Client: An arginine on a helix of my target, a TNase-like domain-containing protein, meets two loops of my nanobody binder.

The target is: MYKYRVDVIKVIDGDTVDVDIDLGFGVWLKKERVRLYGIDTPESRTRDLEEKKFGLLAKDFLQEALMGDKYDEVLLQTHKDEKGKFGRILGEFIVVDNAGHPTFEVELNLNDMMIERKLAVAYYGQSKDDIEEGHLKNREYLYENGTVEFEIAES

The starting binder is: EVQLVESGGGVVQPGGSLRLSCAASGFHEVLDAMYWYRQAAGIERELIASIQSAGNTEYVDSVKGRFTISRDNSENTMYLQMNSLRAEDTGLYYCAALEMLLYGSSRYWGQGTLVTVSS

Consultant: That is Arg117, numbering each chain sequentially rather than by an antibody scheme. All structures and binding effects here are computed, not measured. Each variant is compared with the template, the best design so far.

Client: Assess whether Q52Y/M100E damages binding.

Consultant: It does; predicted binding suffers. In the template, CDR2's Gln52 hydrogen-bonds to the target's Glu107 backbone, while CDR3's Met100 nestles among target Phe61, Ala65, Tyr71 and Met113. The variant cannot be placed reliably. A charge in that greasy patch is probably costly, though either swap could be responsible.

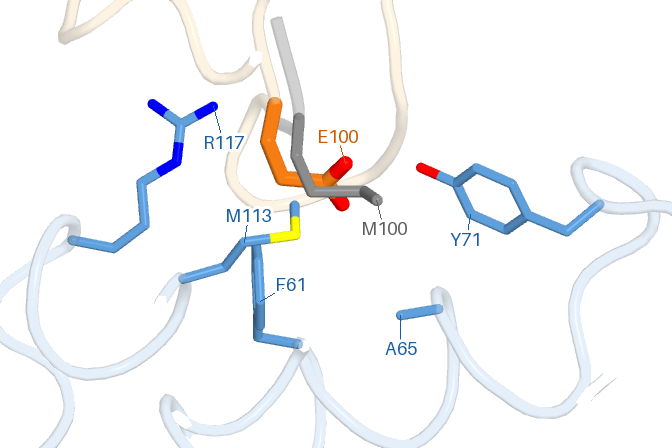
M100E overlaid on the template's pose, with the old side chain gray, the new one orange, and target Phe61, Ala65, Tyr71, Met113 and Arg117 blue. Dashes in these pictures mark polar contacts in a single prediction; the text counts only contacts that most of the models share.

Client: Classify binding after E29G as increased, decreased or unchanged.

Consultant: About unchanged, as modelled. Glycine removes this CDR1 position's hydrogen bond to target Asn145, while binder Val30 gains contact with target Glu116. That bond seems dispensable.

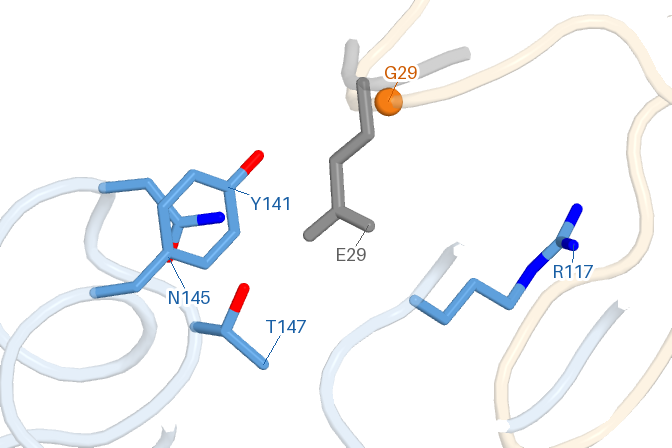
E29G beside target Arg117, Tyr141 and Asn145.

Client: Does S50N retain less affinity than the template?

Consultant: Yes, it is predicted to retain less. CDR2's Ser50 rests against target Val106. The larger, polar asparagine may fit poorly there, but its placement is uncertain.

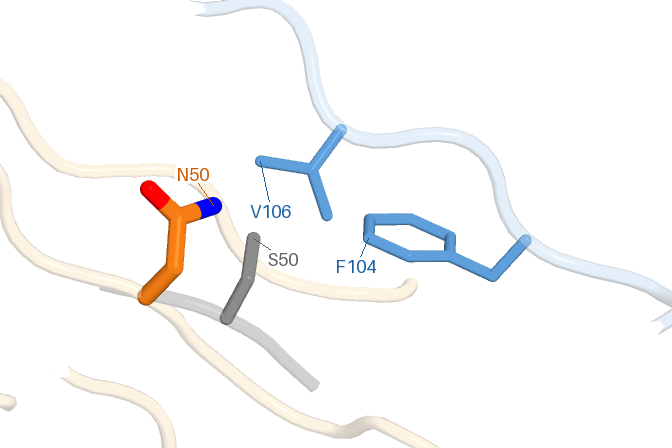
S50N near target Phe104 and Val106.

Client: Summarise the binding consequence of Y103E/S105Q.

Consultant: Reduced binding is expected. CDR3's Tyr103 and Ser105 only graze target Glu64 and Lys70, respectively, and the variant has no dependable pose, so the contacts leave this unexplained.

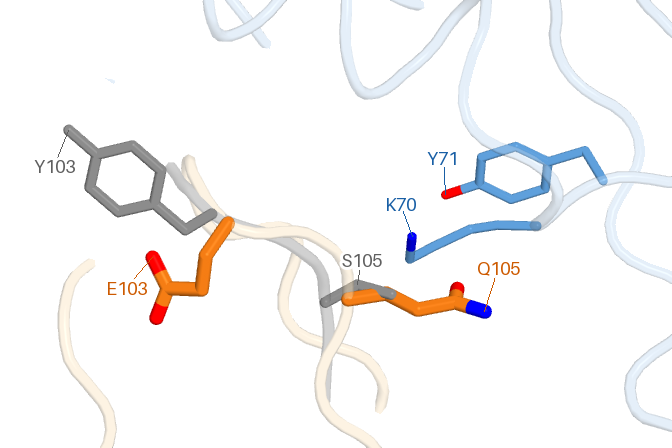
Y103E/S105Q with target Lys70 and Tyr71.

Client: Does E58A/L98N damage binding?

Consultant: It does; computed binding falls. CDR2's Glu58 lies against target Phe104, and CDR3's Leu98 against target Tyr71. No clear arrangement emerges afterward, but shortening one and making the other polar may sacrifice packing on those rings.

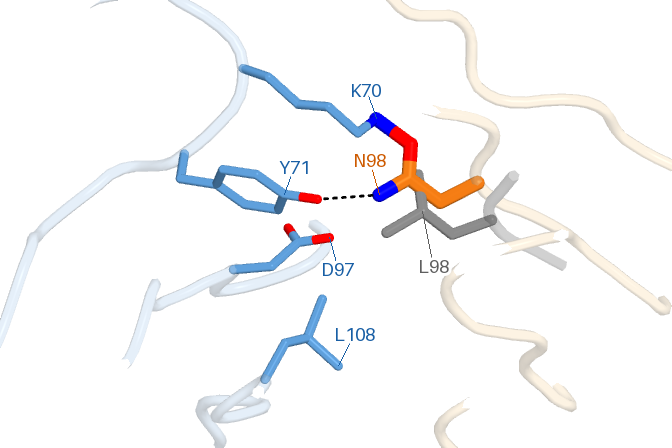
L98N among target Lys70, Tyr71, Asp97 and Leu108.

Client: How would you classify the effect of D32L/Y35L?

Consultant: Decreased binding, by prediction. In CDR1, Asp32 touches target Met113 and forms a salt bridge with Arg117, despite sitting near the like-charged Glu116. Binder Tyr35 leans on target Val106. Losing either the bridge or the ring could matter; where the leucines settle is unclear.

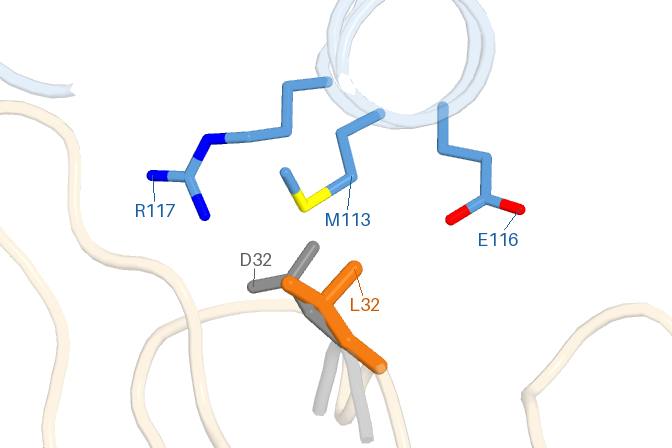
D32L beside target Met113, Glu116 and Arg117.

Client: Does E29F/D32P retain less affinity than the template?

Consultant: No, it is predicted to hold far more, and becomes the template. Binder Phe29 trades the bond to target Asn145 for packing against Arg117, Tyr141 and Leu142. Binder Pro32 gives up the salt bridge but contacts target Leu108, Met113 and Arg117, with no charge to repel Glu116. Binder His28 also gains hydrogen bonds to target Tyr141 and Asn145. Nonpolar packing and a stiffer loop may both help, but neither swap can be credited alone.

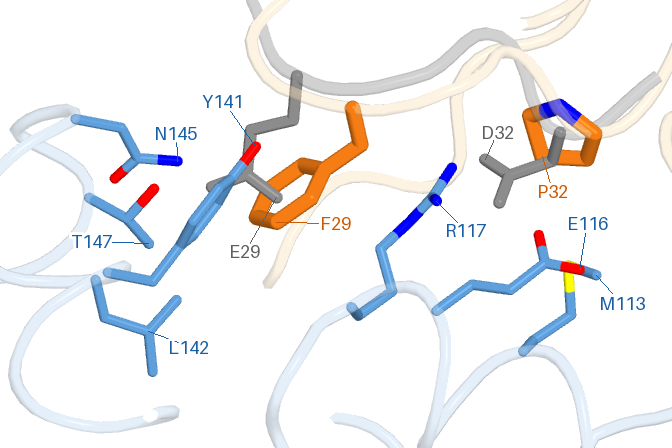
E29F/D32P with target Met113, Glu116, Arg117, Tyr141 and Leu142.

Client: Summarise what L102I means for binding.

Consultant: Enhanced binding in the model, so the swap joins the template. CDR3's Leu102 touches target Leu57; isoleucine keeps that contact and adds Leu119, although binder Pro32 loses target Leu108. Branching nearer the backbone probably suits this hydrophobic surface.

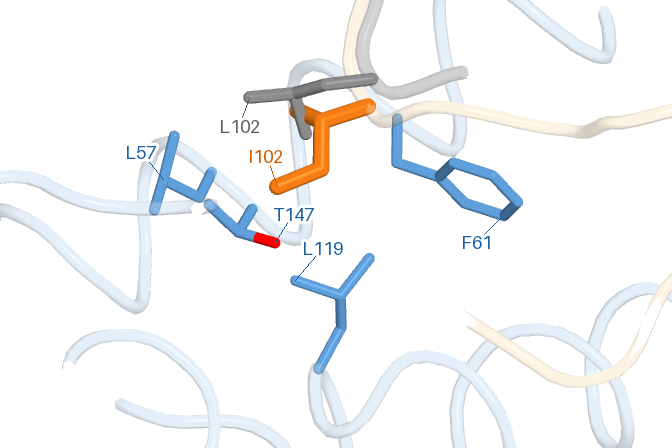
L102I near target Leu57, Phe61 and Leu119.

Client: Assess whether P32W/Q52K harms binding.

Consultant: It does; predicted binding suffers badly, with no trustworthy pose. Binder Pro32 fits against target Met113 and Arg117, while binder Gln52 lies along target Val106 and Leu108, bonding to the backbone between them. Tryptophan may crowd the helix, or lysine may bring charge to a nonpolar stretch.

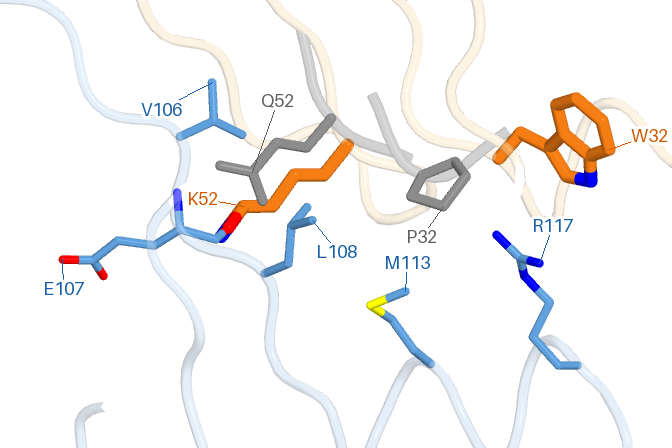
P32W/Q52K with target Val106, Glu107, Leu108, Met113 and Arg117.

Client: Is binding increased, decreased or unchanged with Q52T/R107Y?

Consultant: Greatly increased, as computed, and both swaps enter the template. Binder Thr52 loses glutamine's hydrogen bond and only brushes the target strand from Val106 to Leu108. In CDR3, Tyr107 replaces a salt bridge to target Asp97 with a hydrogen bond. These contacts don't explain so large a gain or reveal which swap supplies it.

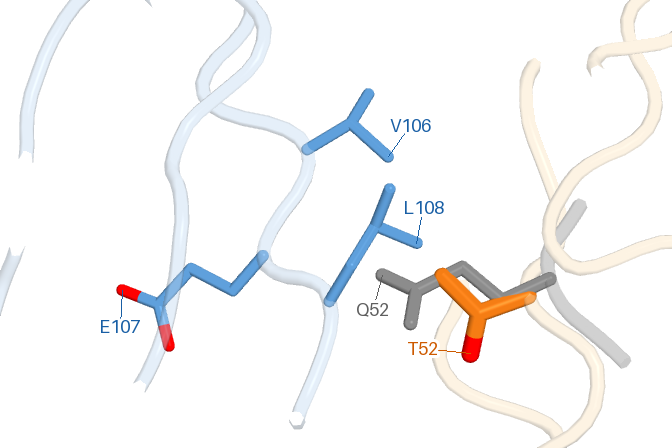
Q52T beside target Val106, Glu107 and Leu108.

Client: Does A33M/E58R keep less affinity than the template?

Consultant: Yes, far less is expected. CDR1's Ala33 scarcely reaches target Val106 and Leu108, whereas methionine presses against both. Binder Arg58 keeps glutamate's contact with target Phe104 and its bond to the Glu105 backbone. The contacts offer no clear cause; crowding or the charge reversal might be responsible.

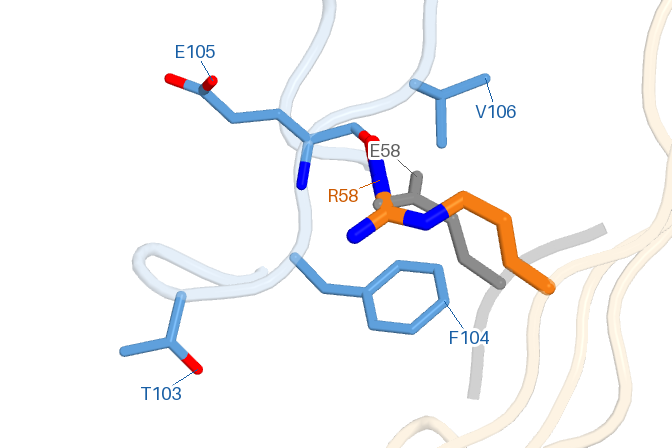
E58R with target Thr103, Phe104, Glu105 and Val106.

Client: Sum up the binding consequence of F29W/L101H.

Consultant: Essentially unaltered in the prediction, so the template stays. Binder Trp29 keeps phenylalanine's target partners, Arg117, Lys118, Tyr141 and Leu142, and adds Glu116. CDR3's His101, like leucine, hardly meets target Phe61. Elsewhere CDR3 gains contacts and CDR1 loses some, perhaps cancelling out.

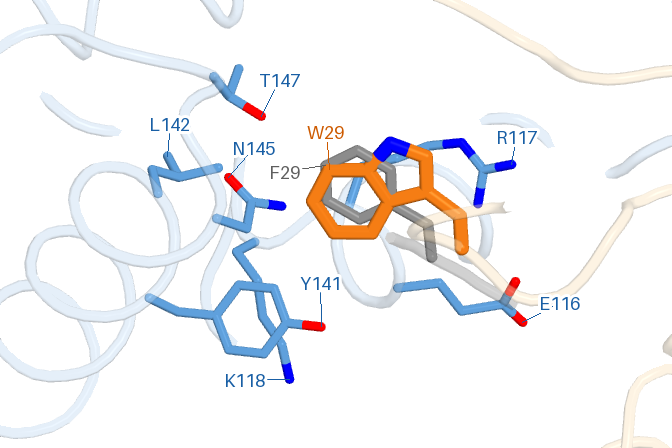
F29W among target Glu116, Arg117, Lys118, Tyr141 and Leu142.

Client: Assess whether F29K damages binding.

Consultant: It does; modelled binding weakens. Binder Lys29 still touches target Arg117 and Tyr141 but loses Lys118 and Leu142, and its positive charge probably repels that arginine. Binder Ser53 also loses its hydrogen bond to target Glu116.

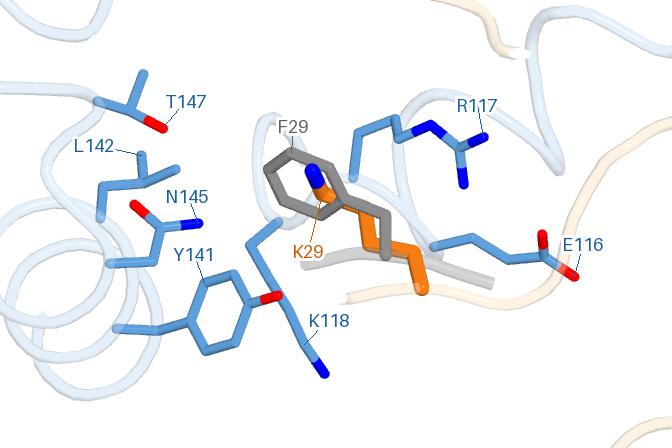
F29K near target Arg117, Lys118 and Tyr141.

Client: Classify the effect of F29L on binding.

Consultant: Roughly unchanged, by prediction, so Phe29 stays. Leucine still covers target Arg117, Lys118 and Tyr141, though not Leu142. Binder His28 loses contacts, while binder Glu99 gains a salt bridge to target Arg117. Hydrophobic bulk appears sufficient without a ring.

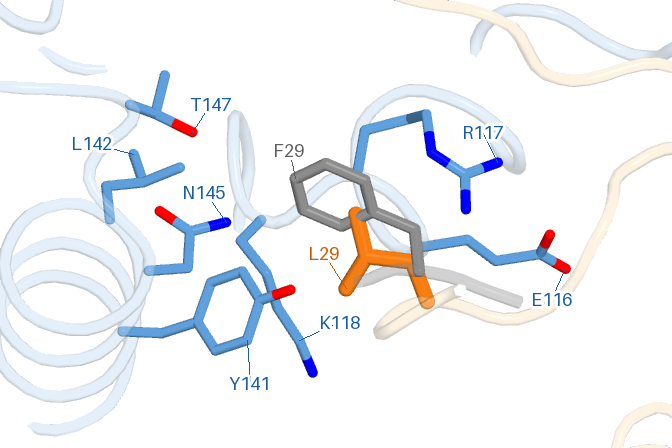
F29L beside target Arg117, Lys118, Tyr141 and Leu142.

Client: Does P32Q retain less affinity than the template?

Consultant: Yes, predicted affinity drops sharply. The binder's proline sits against target Met113 and Arg117, whereas glutamine yields no convincing complex. This lone swap suggests that proline's compact ring or its restraint of the backbone matters.

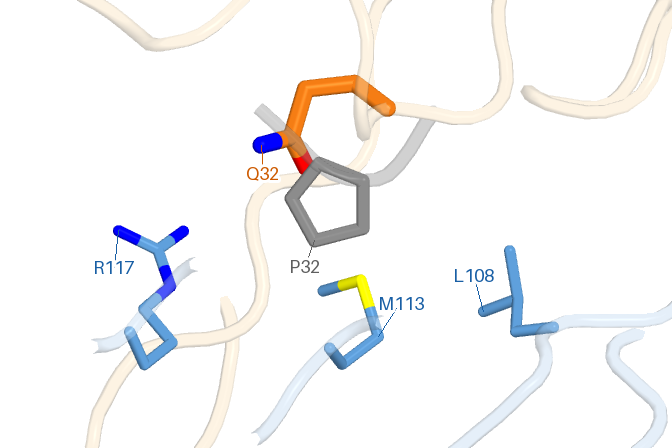
P32Q with target Leu108, Met113 and Arg117.

Client: Which design is best overall?

Consultant: The one carrying E29F/D32P/Q52T/L102I/R107Y, predicted to bind far better than the start, with a confidently modelled interface.

Its sequence is: EVQLVESGGGVVQPGGSLRLSCAASGFHFVLPAMYWYRQAAGIERELIASITSAGNTEYVDSVKGRFTISRDNSENTMYLQMNSLRAEDTGLYYCAALEMLIYGSSYYWGQGTLVTVSS

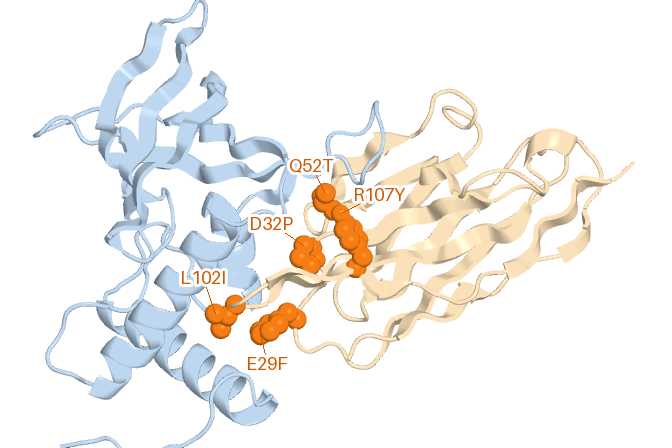
The final complex, with the target pale blue, the binder pale orange and the swapped side chains as orange spheres.

Client: What does this target want from a binder?

Consultant: The predictions favor nonpolar CDR1 packing around target Arg117: a sizeable hydrophobe at binder position 29, whether phenylalanine, leucine or apparently tryptophan, and proline at 32. In CDR3, they favor Ile102 against target Leu57, Phe61 and Leu119, with Met100 retained against target Phe61, Tyr71 and Met113. Binder Thr52 and Tyr107 are supported only as a pair. Binder Leu47, Ser50, Glu58 and Val60 surround target Phe104, while binder Tyr35 and Tyr107 hydrogen-bond to target Asp97.

On the binder, the predictions argue against lysine at 29, glutamine at 32 and asparagine at 50. Paired swaps also cast doubt on bulk at 32 or 33, arginine at 58 and charge at 100. Fit seems to matter more than simply adding contacts or preserving salt bridges.